Student: The target is a YwgA family protein from Brevibacillus, with this sequence: MLNRHAKIIRLIEIVGEVSGRKKLQKMVYIGKHLEMDFDERYEFHMYGPYSEELTLRVDELCNMGLLDEQMESKGAIHMYRYSLNETGHDFLKFHEVDFGSGERAILRMNEENSRFLELVSTILYFNHLPYEEMKGKIFTFKSKQRYTEEEIQKGQAFIEELRALMKEDGGSLLMQ

The starting design is a 64-residue minibinder: QLTLEELEEELQDLDDYLYNLEMDLYFNPGDMSPVELKEAIKEIKEIIKEIEEVMDEIEEREQQ

This is the structural model for those sequences.
Amino acid sequence: MLNRHAKIIRLIEIVGEVSGRKKLQKMVYIGKHLEMDFDERYEFHMYGPYSEELTLRVDELCNMGLLDEQMESKGAIHMYRYSLNETGHDFLKFHEVDFGSGERAILRMNEENSRFLELVSTILYFNHLPYEEMKGKIFTFKSKQRYTEEEIQKGQAFIEELRALMKEDGGSLLMQ
Amino acid sequence: QLTLEELEEELQDLDDYLYNLEMDLYFNPGDMSPVELKEAIKEIKEIIKEIEEVMDEIEEREQQ
């Protein structure tokens, strides 16, 4: 069904562009935790939550000519950037996707870099644990990232900010 | 000498590049010749070292 393709390119349309494969992966994962109806399934891997289905869907979107994947070189480093072309925008006219209040959350997520969003994704993955246990998991599984307790607390605050953004249109006047 | 902001951007770029290399290695090793695989592992080790150096510099500046 092309609806799942439309959801991915609508996310990218909202933000204009997404800088990096990791960033896109984490944005969709975080979106799923915010009750956005993305179809891609996630598993926990060495870099936290990852979806092979999303990777394949992005490849399909590029092969369909709806999404541009631009590779940039900075010396020996190769970076990827994703944006919609005109055909992708036209596709969305026939496959409308409405994230509602989720649009503000999507914009807010794209303001952060992939390293921070990886932390946020990992916090969400372990969010069922008490804080001290979740912190211990992050320090154990993500030790090479050198996340600090201050960064973890910033990540938790960011999640609450996103949750508040998701609720603004539905109850903002009553929830003040 | 790079500013703290430039160091953080460099860290982000290296981290994203490492992610791409490691994901390709884990999910698509059959697409690599033996030479390409060896070179990818070497590149990963070099990028990890660069990341460690950048993080060390950031931590040093944040201690001031």

What is the site like?

Tutor: The target offers an aromatic and hydrophobic patch at M46, Y47 and Y50, a strand carrying I77, H78 and M79, and hydrogen-bonding groups around S114. Its basic residues include R21, K22, K74, R115 and R146. The binder's first helix makes most of the contacts, while its second meets target R146. All structures and binding effects here are computed, not measured.

Student: What does Y26H, in the binder's first helix, do?

Tutor: Predicted binding is essentially unchanged. The tyrosine rests against target M46, whereas histidine only grazes target H45, so that packing seems dispensable. The starting design stays.

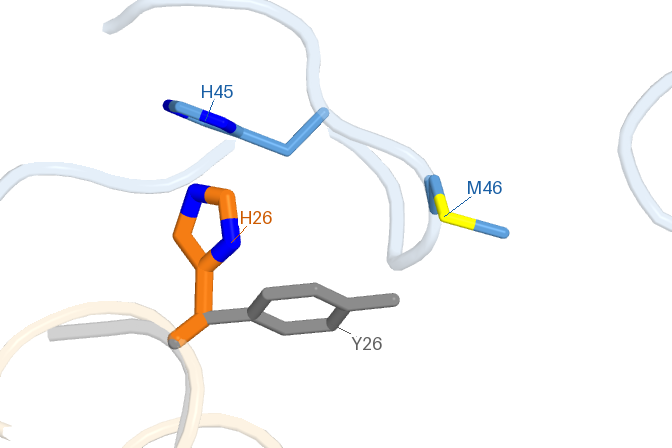
Binder Y26H with target H45 and M46; close-ups show the old side chain in gray, the new in orange and target residues in blue. Here and below, any dashes link polar atoms that lie close in one sampled model; some don't hold up in repeat predictions, and the text doesn't count them.

Student: And Y19W, in the same helix?

Tutor: It is predicted to boost binding. Both rings lie against target R21, K22 and Y50, but tryptophan trades target Y47 for Q25. Target Y47 gains contact with binder Y26 and loses its hydrogen bond to binder E22. The broader ring may cover the long target side chains more fully. This becomes the best design so far.

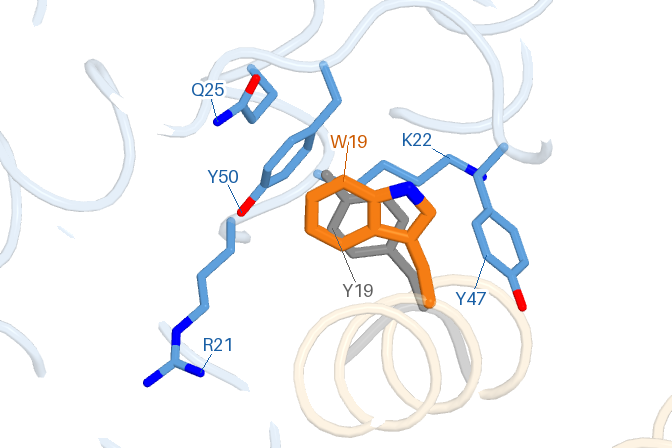
Binder Y19W with target R21, K22, Q25, Y47 and Y50.

Student: What about E22A, a turn further along?

Tutor: Predicted binding is greatly reduced. Alanine still touches target Y47, as glutamate does. Elsewhere, binder D16 gains a salt bridge to target K22, while binder D56 loses its bridge to target R146, and some packing is rearranged. These mixed changes don't readily explain so large a drop.

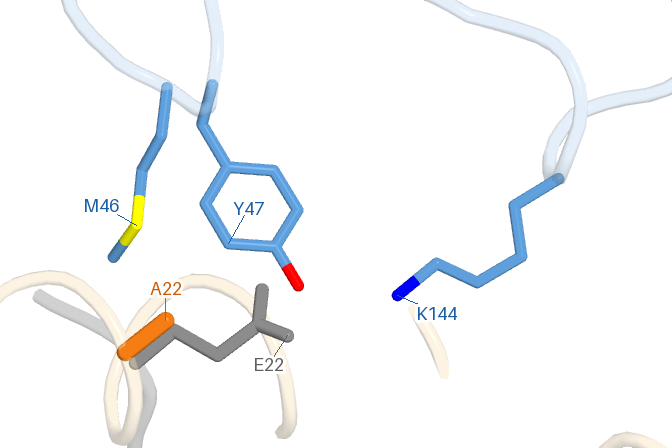
Binder E22A with target M46, Y47 and K144.

Student: How do L11N, Q12M, Y17L and E22A fare together?

Tutor: That variant is predicted to bind far more weakly. Binder position 11 loses a glancing contact with target R115. Methionine at 12 lacks glutamine's hydrogen bonds to target S114 and the R115 backbone, and leucine at 17 gives up tyrosine's packing against target I77 and H78. Since E22A alone is already very costly, the others' share is unknown.

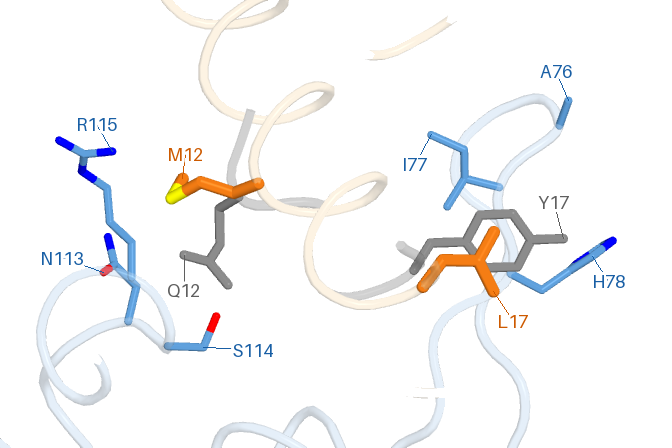
Binder Q12M and Y17L with target I77, H78, N113, S114 and R115.

Student: What happens with N20D, also in the first helix?

Tutor: It is computed to be about neutral. Asparagine skims target R21 and Y80, while aspartate settles against R21. An acid beside arginine looks attractive, but no salt bridge appears, and the substitution is not adopted here.

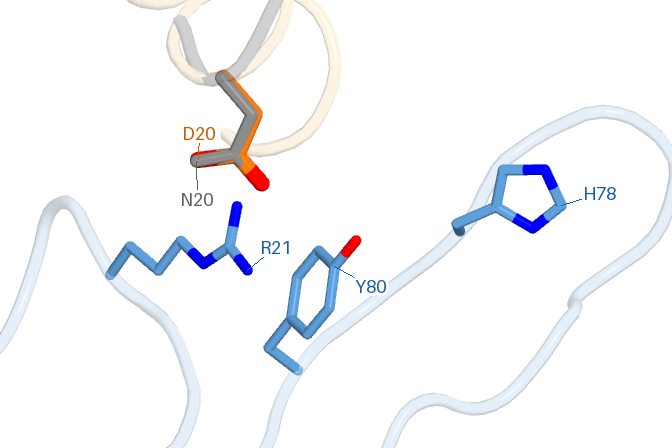
Binder N20D with target R21, H78 and Y80.

Student: And M55Q, over in the second helix?

Tutor: Predicted binding stays about the same. Glutamine preserves methionine's packing against target R146 and adds hydrogen bonds to that residue and the target's K144 backbone. These may merely replace bonds to water. The best design so far still carries only Y19W.

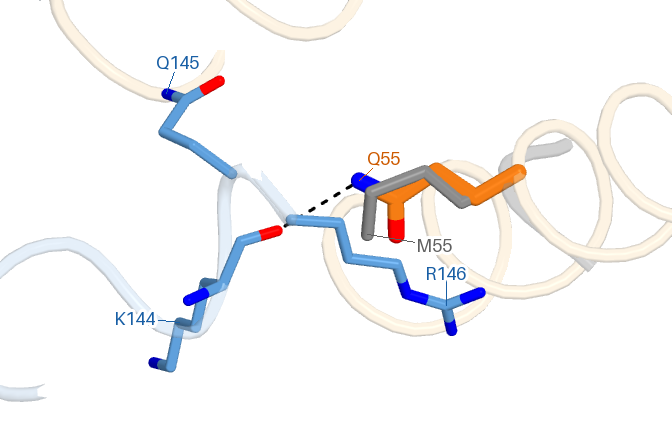
Binder M55Q with target K144, Q145 and R146.

Student: What comes of combining E9K, D13L, D15M and E52G in the binder?

Tutor: The combination is computed to be strongly unfavorable. Binder D13, D15 and E52 lose their salt bridges to target K74, K22 and R146, respectively, and position 9 loses its faint contact with K74. The new methionine lies against target R115 and Q145, and binder E10 picks up a bridge to K74. Stripping acids from a face that meets basic residues is a plausible cause, though no substitution is isolated.

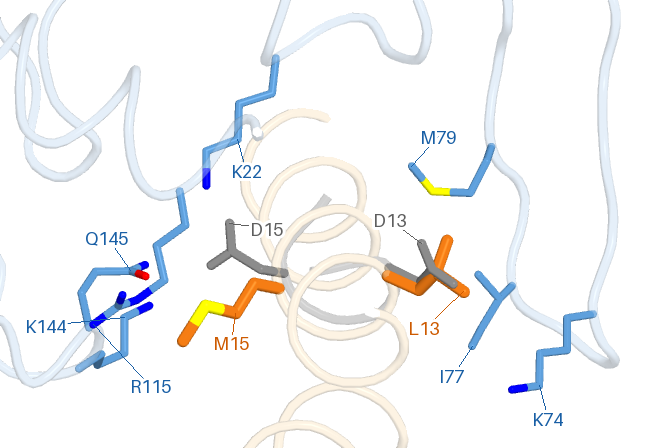
Binder D15M and D13L with target K22, K74, M79, R115 and Q145.

Student: What about Q12D, D15Q, N20D and E22Q, all in the first helix?

Tutor: Predicted binding is improved, making this the best design so far. Binder D12 hydrogen-bonds to the backbone of target S114 and R115, where a helix begins and exposed amides typically suit a carboxylate. Binder Q15 gives up the salt bridge to target K22, but hydrogen-bonds to target R115 as well as Q145 and removes a negative charge near target E118.

Binder D20 meets target R21, binder Q22 stays against target Y47, and binder L11 settles onto target R115, while binder Y26 leaves Y47. The credit belongs to the group, although N20D alone makes little difference.

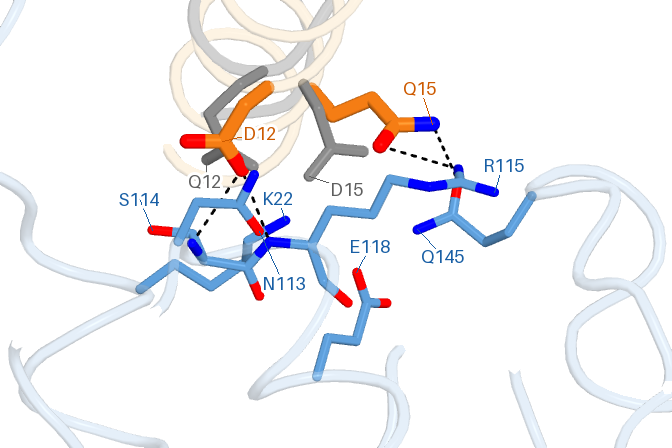
Binder Q12D and D15Q with target K22, N113, S114, R115, E118 and Q145.

Student: From there, what does D31Q in the binder's loop do?

Tutor: It leaves predicted binding about where it is, and is not kept. Neither side chain makes lasting contact with the target, which probably explains the indifference.

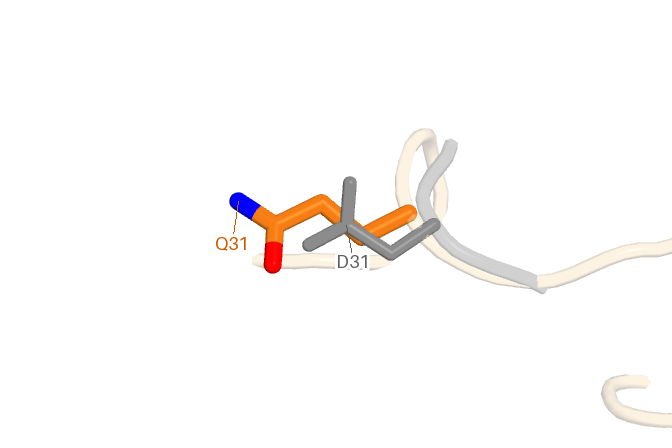
Binder D31Q, with no target residue near enough to draw.

Student: And M23T, back in the first helix?

Tutor: This variant is predicted to bind about as tightly. Methionine spans target Y47 and Y50, while the shorter threonine reaches only Y50. Binder Y26 moves from target M46 to Y47, perhaps compensating. Methionine stays.

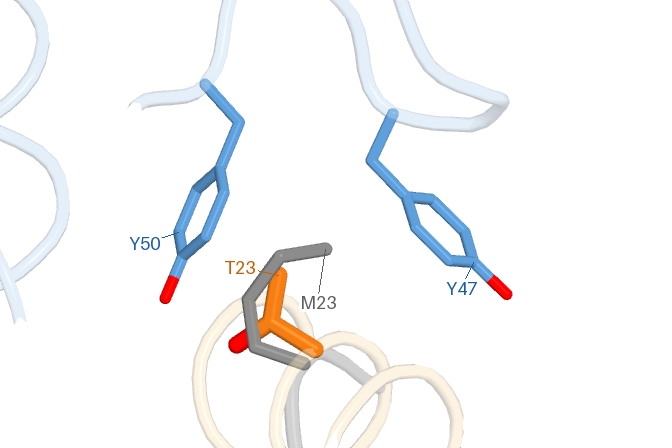
Binder M23T with target Y47 and Y50.

Student: How does the set D13H, Y26D, F27I and I47E turn out?

Tutor: It is predicted to diminish binding sharply. Histidine at 13 keeps contact with target M79 but loses the salt bridge to target K74. Aspartate at 26 leaves target M46, and isoleucine at 27 loses target H45 while retaining Y50 and E52. Binder position 47, in the second helix, only brushes the target either way. The whole binder also shifts, so the cause is hard to localize.

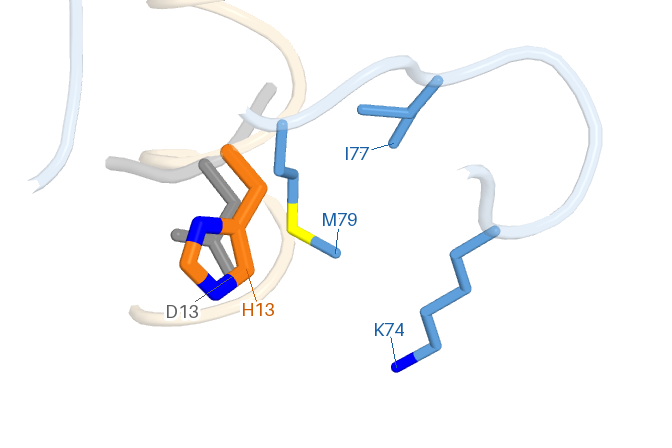
Binder D13H with target K74, I77 and M79.

Student: What does M55L do?

Tutor: Predicted binding is effectively unchanged, so it is not adopted. Leucine leans on target R146 as methionine does, although binder Y26 loses contact with target M46. Together with M55Q, this suggests that several side chains can serve here.

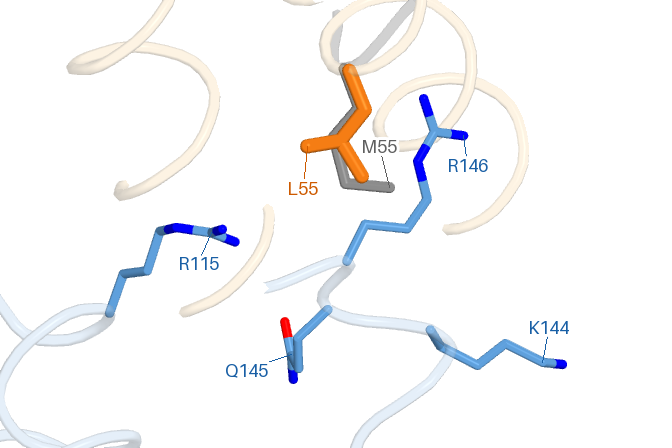
Binder M55L with target R115, K144, Q145 and R146.

Student: And E9K by itself, early in the first helix?

Tutor: The computed effect is roughly neutral, and glutamate stays. A salt bridge with target K74 gives way to neighboring positive charges. That sounds costly, but flexible side chains in water may tolerate it. A modelled salt bridge need not be an important one.

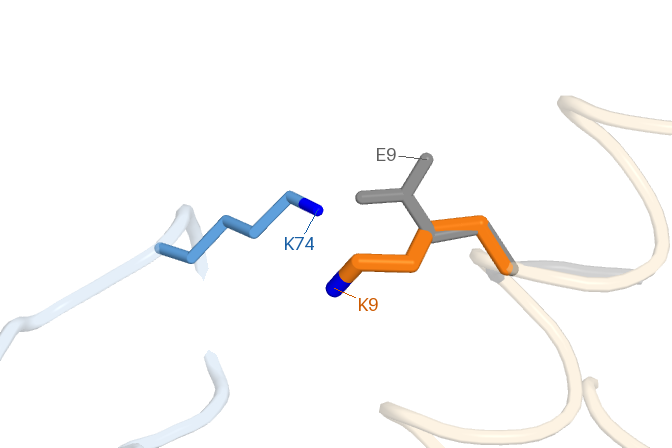
Binder E9K with target K74.

Student: What is the result of M23E?

Tutor: It makes a poorer predicted binder. Glutamate stays against target Y50 and hydrogen-bonds to target Y50 and T55, but loses target Y47. Threonine loses that contact too without a penalty, so the likelier cost is drawing a charge out of water beside the aromatic patch.

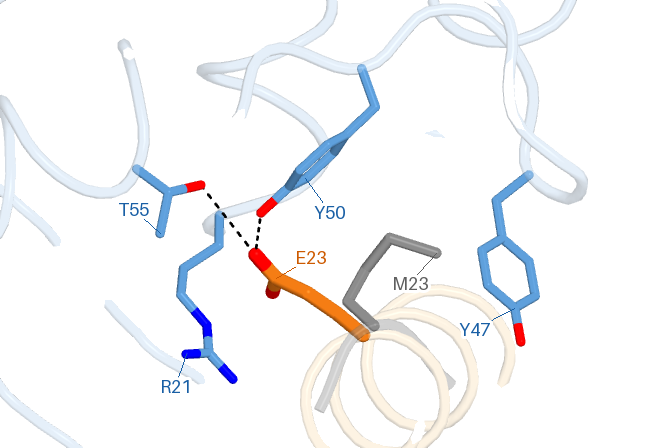
Binder M23E with target R21, Y47, Y50 and T55.

Student: How about W19Y, Y26E, M55Q and E62K?

Tutor: Together they are computed to be unfavorable. Tyrosine at 19 keeps target K22 and Y50 but loses R21 and Q25. Glutamate at 26 swaps packing against target M46 for a hydrogen bond to target H45. Binder Q55 again bonds to target K144 and R146, while position 62 stays off the interface. The result fits the earlier preference for tryptophan, without isolating it.

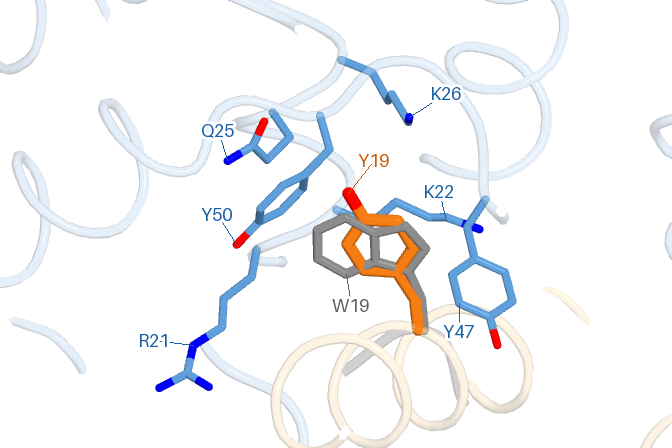
Binder W19Y with target R21, K22, Q25, K26, Y47 and Y50.

Student: What happens with Q22L?

Tutor: Predicted binding is greatly reduced. Leucine touches target Y47 just as glutamine does, but further away binder E9 loses its bridge to target K74, and packing around target N113 and R115 rearranges. The local contacts offer no clear explanation. Since alanine also fares badly, this position seems to prefer a long polar side chain.

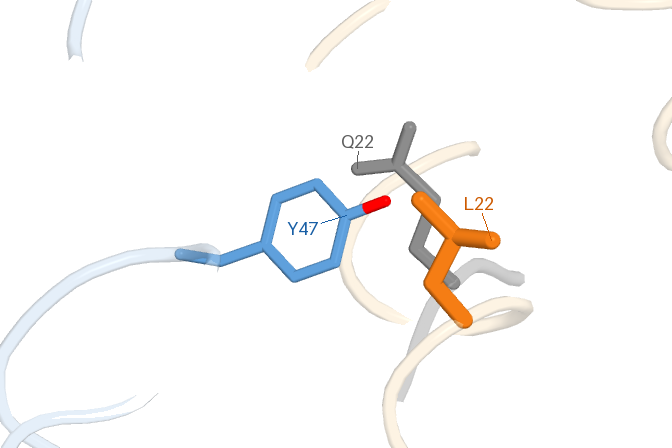
Binder Q22L with target Y47.

Student: And D16Y, midway along the first helix?

Tutor: It is a far poorer predicted binder. Aspartate sits against target M79 and hydrogen-bonds to target S114. With tyrosine, the binder cannot be placed reliably, so its new contacts are unknown. The ring may be too bulky for a spot that suits a small acid.

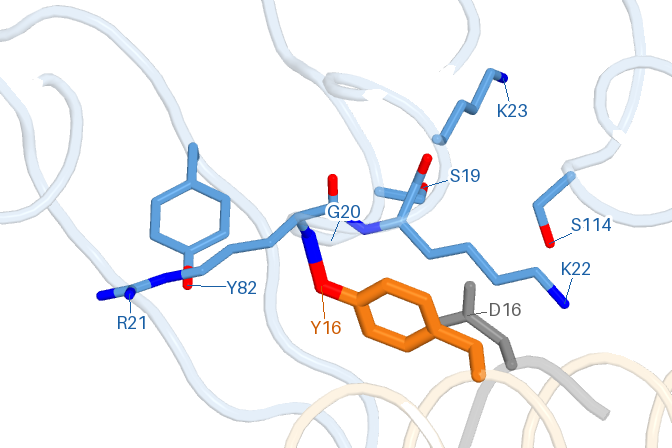
Binder D16Y with target G20, R21, K22, K23 and S114.

Student: What do Q15L, Y17Q, W19R and D56E do together?

Tutor: They are predicted to diminish binding greatly. No trustworthy arrangement of the complex emerges. The replaced residues supply hydrogen bonds to target R115 and Q145, packing against the target's strand and around its R21 and K22, and a salt bridge to target R146. Arginine at 19 might be repelled by those basic neighbors, but blame cannot be assigned.

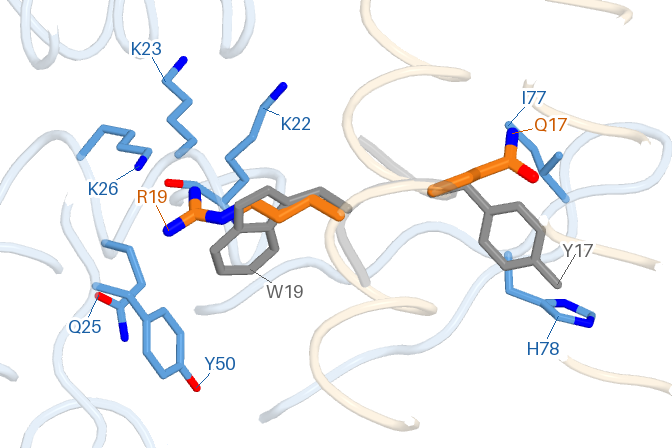
Binder W19R and Y17Q, laid onto the earlier design's pose, with target K22, Q25, Y50, I77 and H78.

Student: Which design is best overall?

Tutor: The one carrying Y19W plus Q12D, D15Q, N20D and E22Q. It is predicted to bind more tightly than the start, with a confidently modelled interface. Its sequence is: QLTLEELEEELDDLQDYLWDLQMDLYFNPGDMSPVELKEAIKEIKEIIKEIEEVMDEIEEREQQ

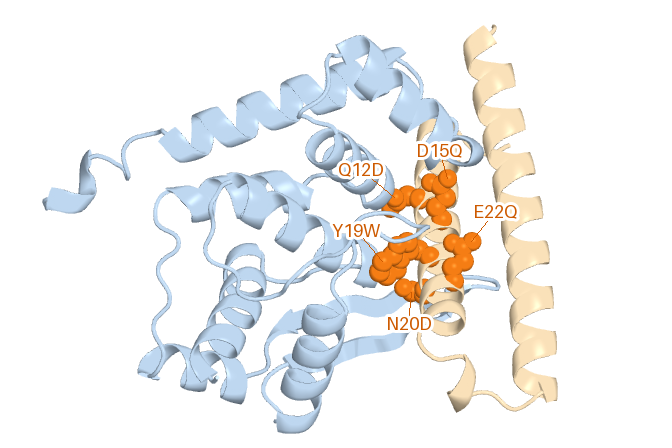
The final complex, with the target in pale blue, the binder in pale orange and side chains that differ from the start as orange spheres.

Student: So what does this target want from a binder?

Tutor: The predictions favor a helix combining aromatic packing with well-placed polar groups. Single substitutions give the clearest evidence: tryptophan at binder position 19 against target R21, K22, Q25 and Y50; aspartate rather than tyrosine at 16, beside target S114; glutamine or glutamate at 22, against target Y47; and uncharged methionine or threonine at 23.

Grouped substitutions more tentatively support binder D12 and Q15 for hydrogen bonding around target R115, binder D13 facing target K74, and aromatics at binder positions 17 and 27. The favored design also keeps second-helix acids beside target R146. Binder positions 9, 20, 26, 31 and 55 tolerate the single substitutions tried.

The predictions argue against a bulky ring at 16, alanine or leucine at 22, an acid at 23, and replacing several interface acids at once with nonpolar or basic residues.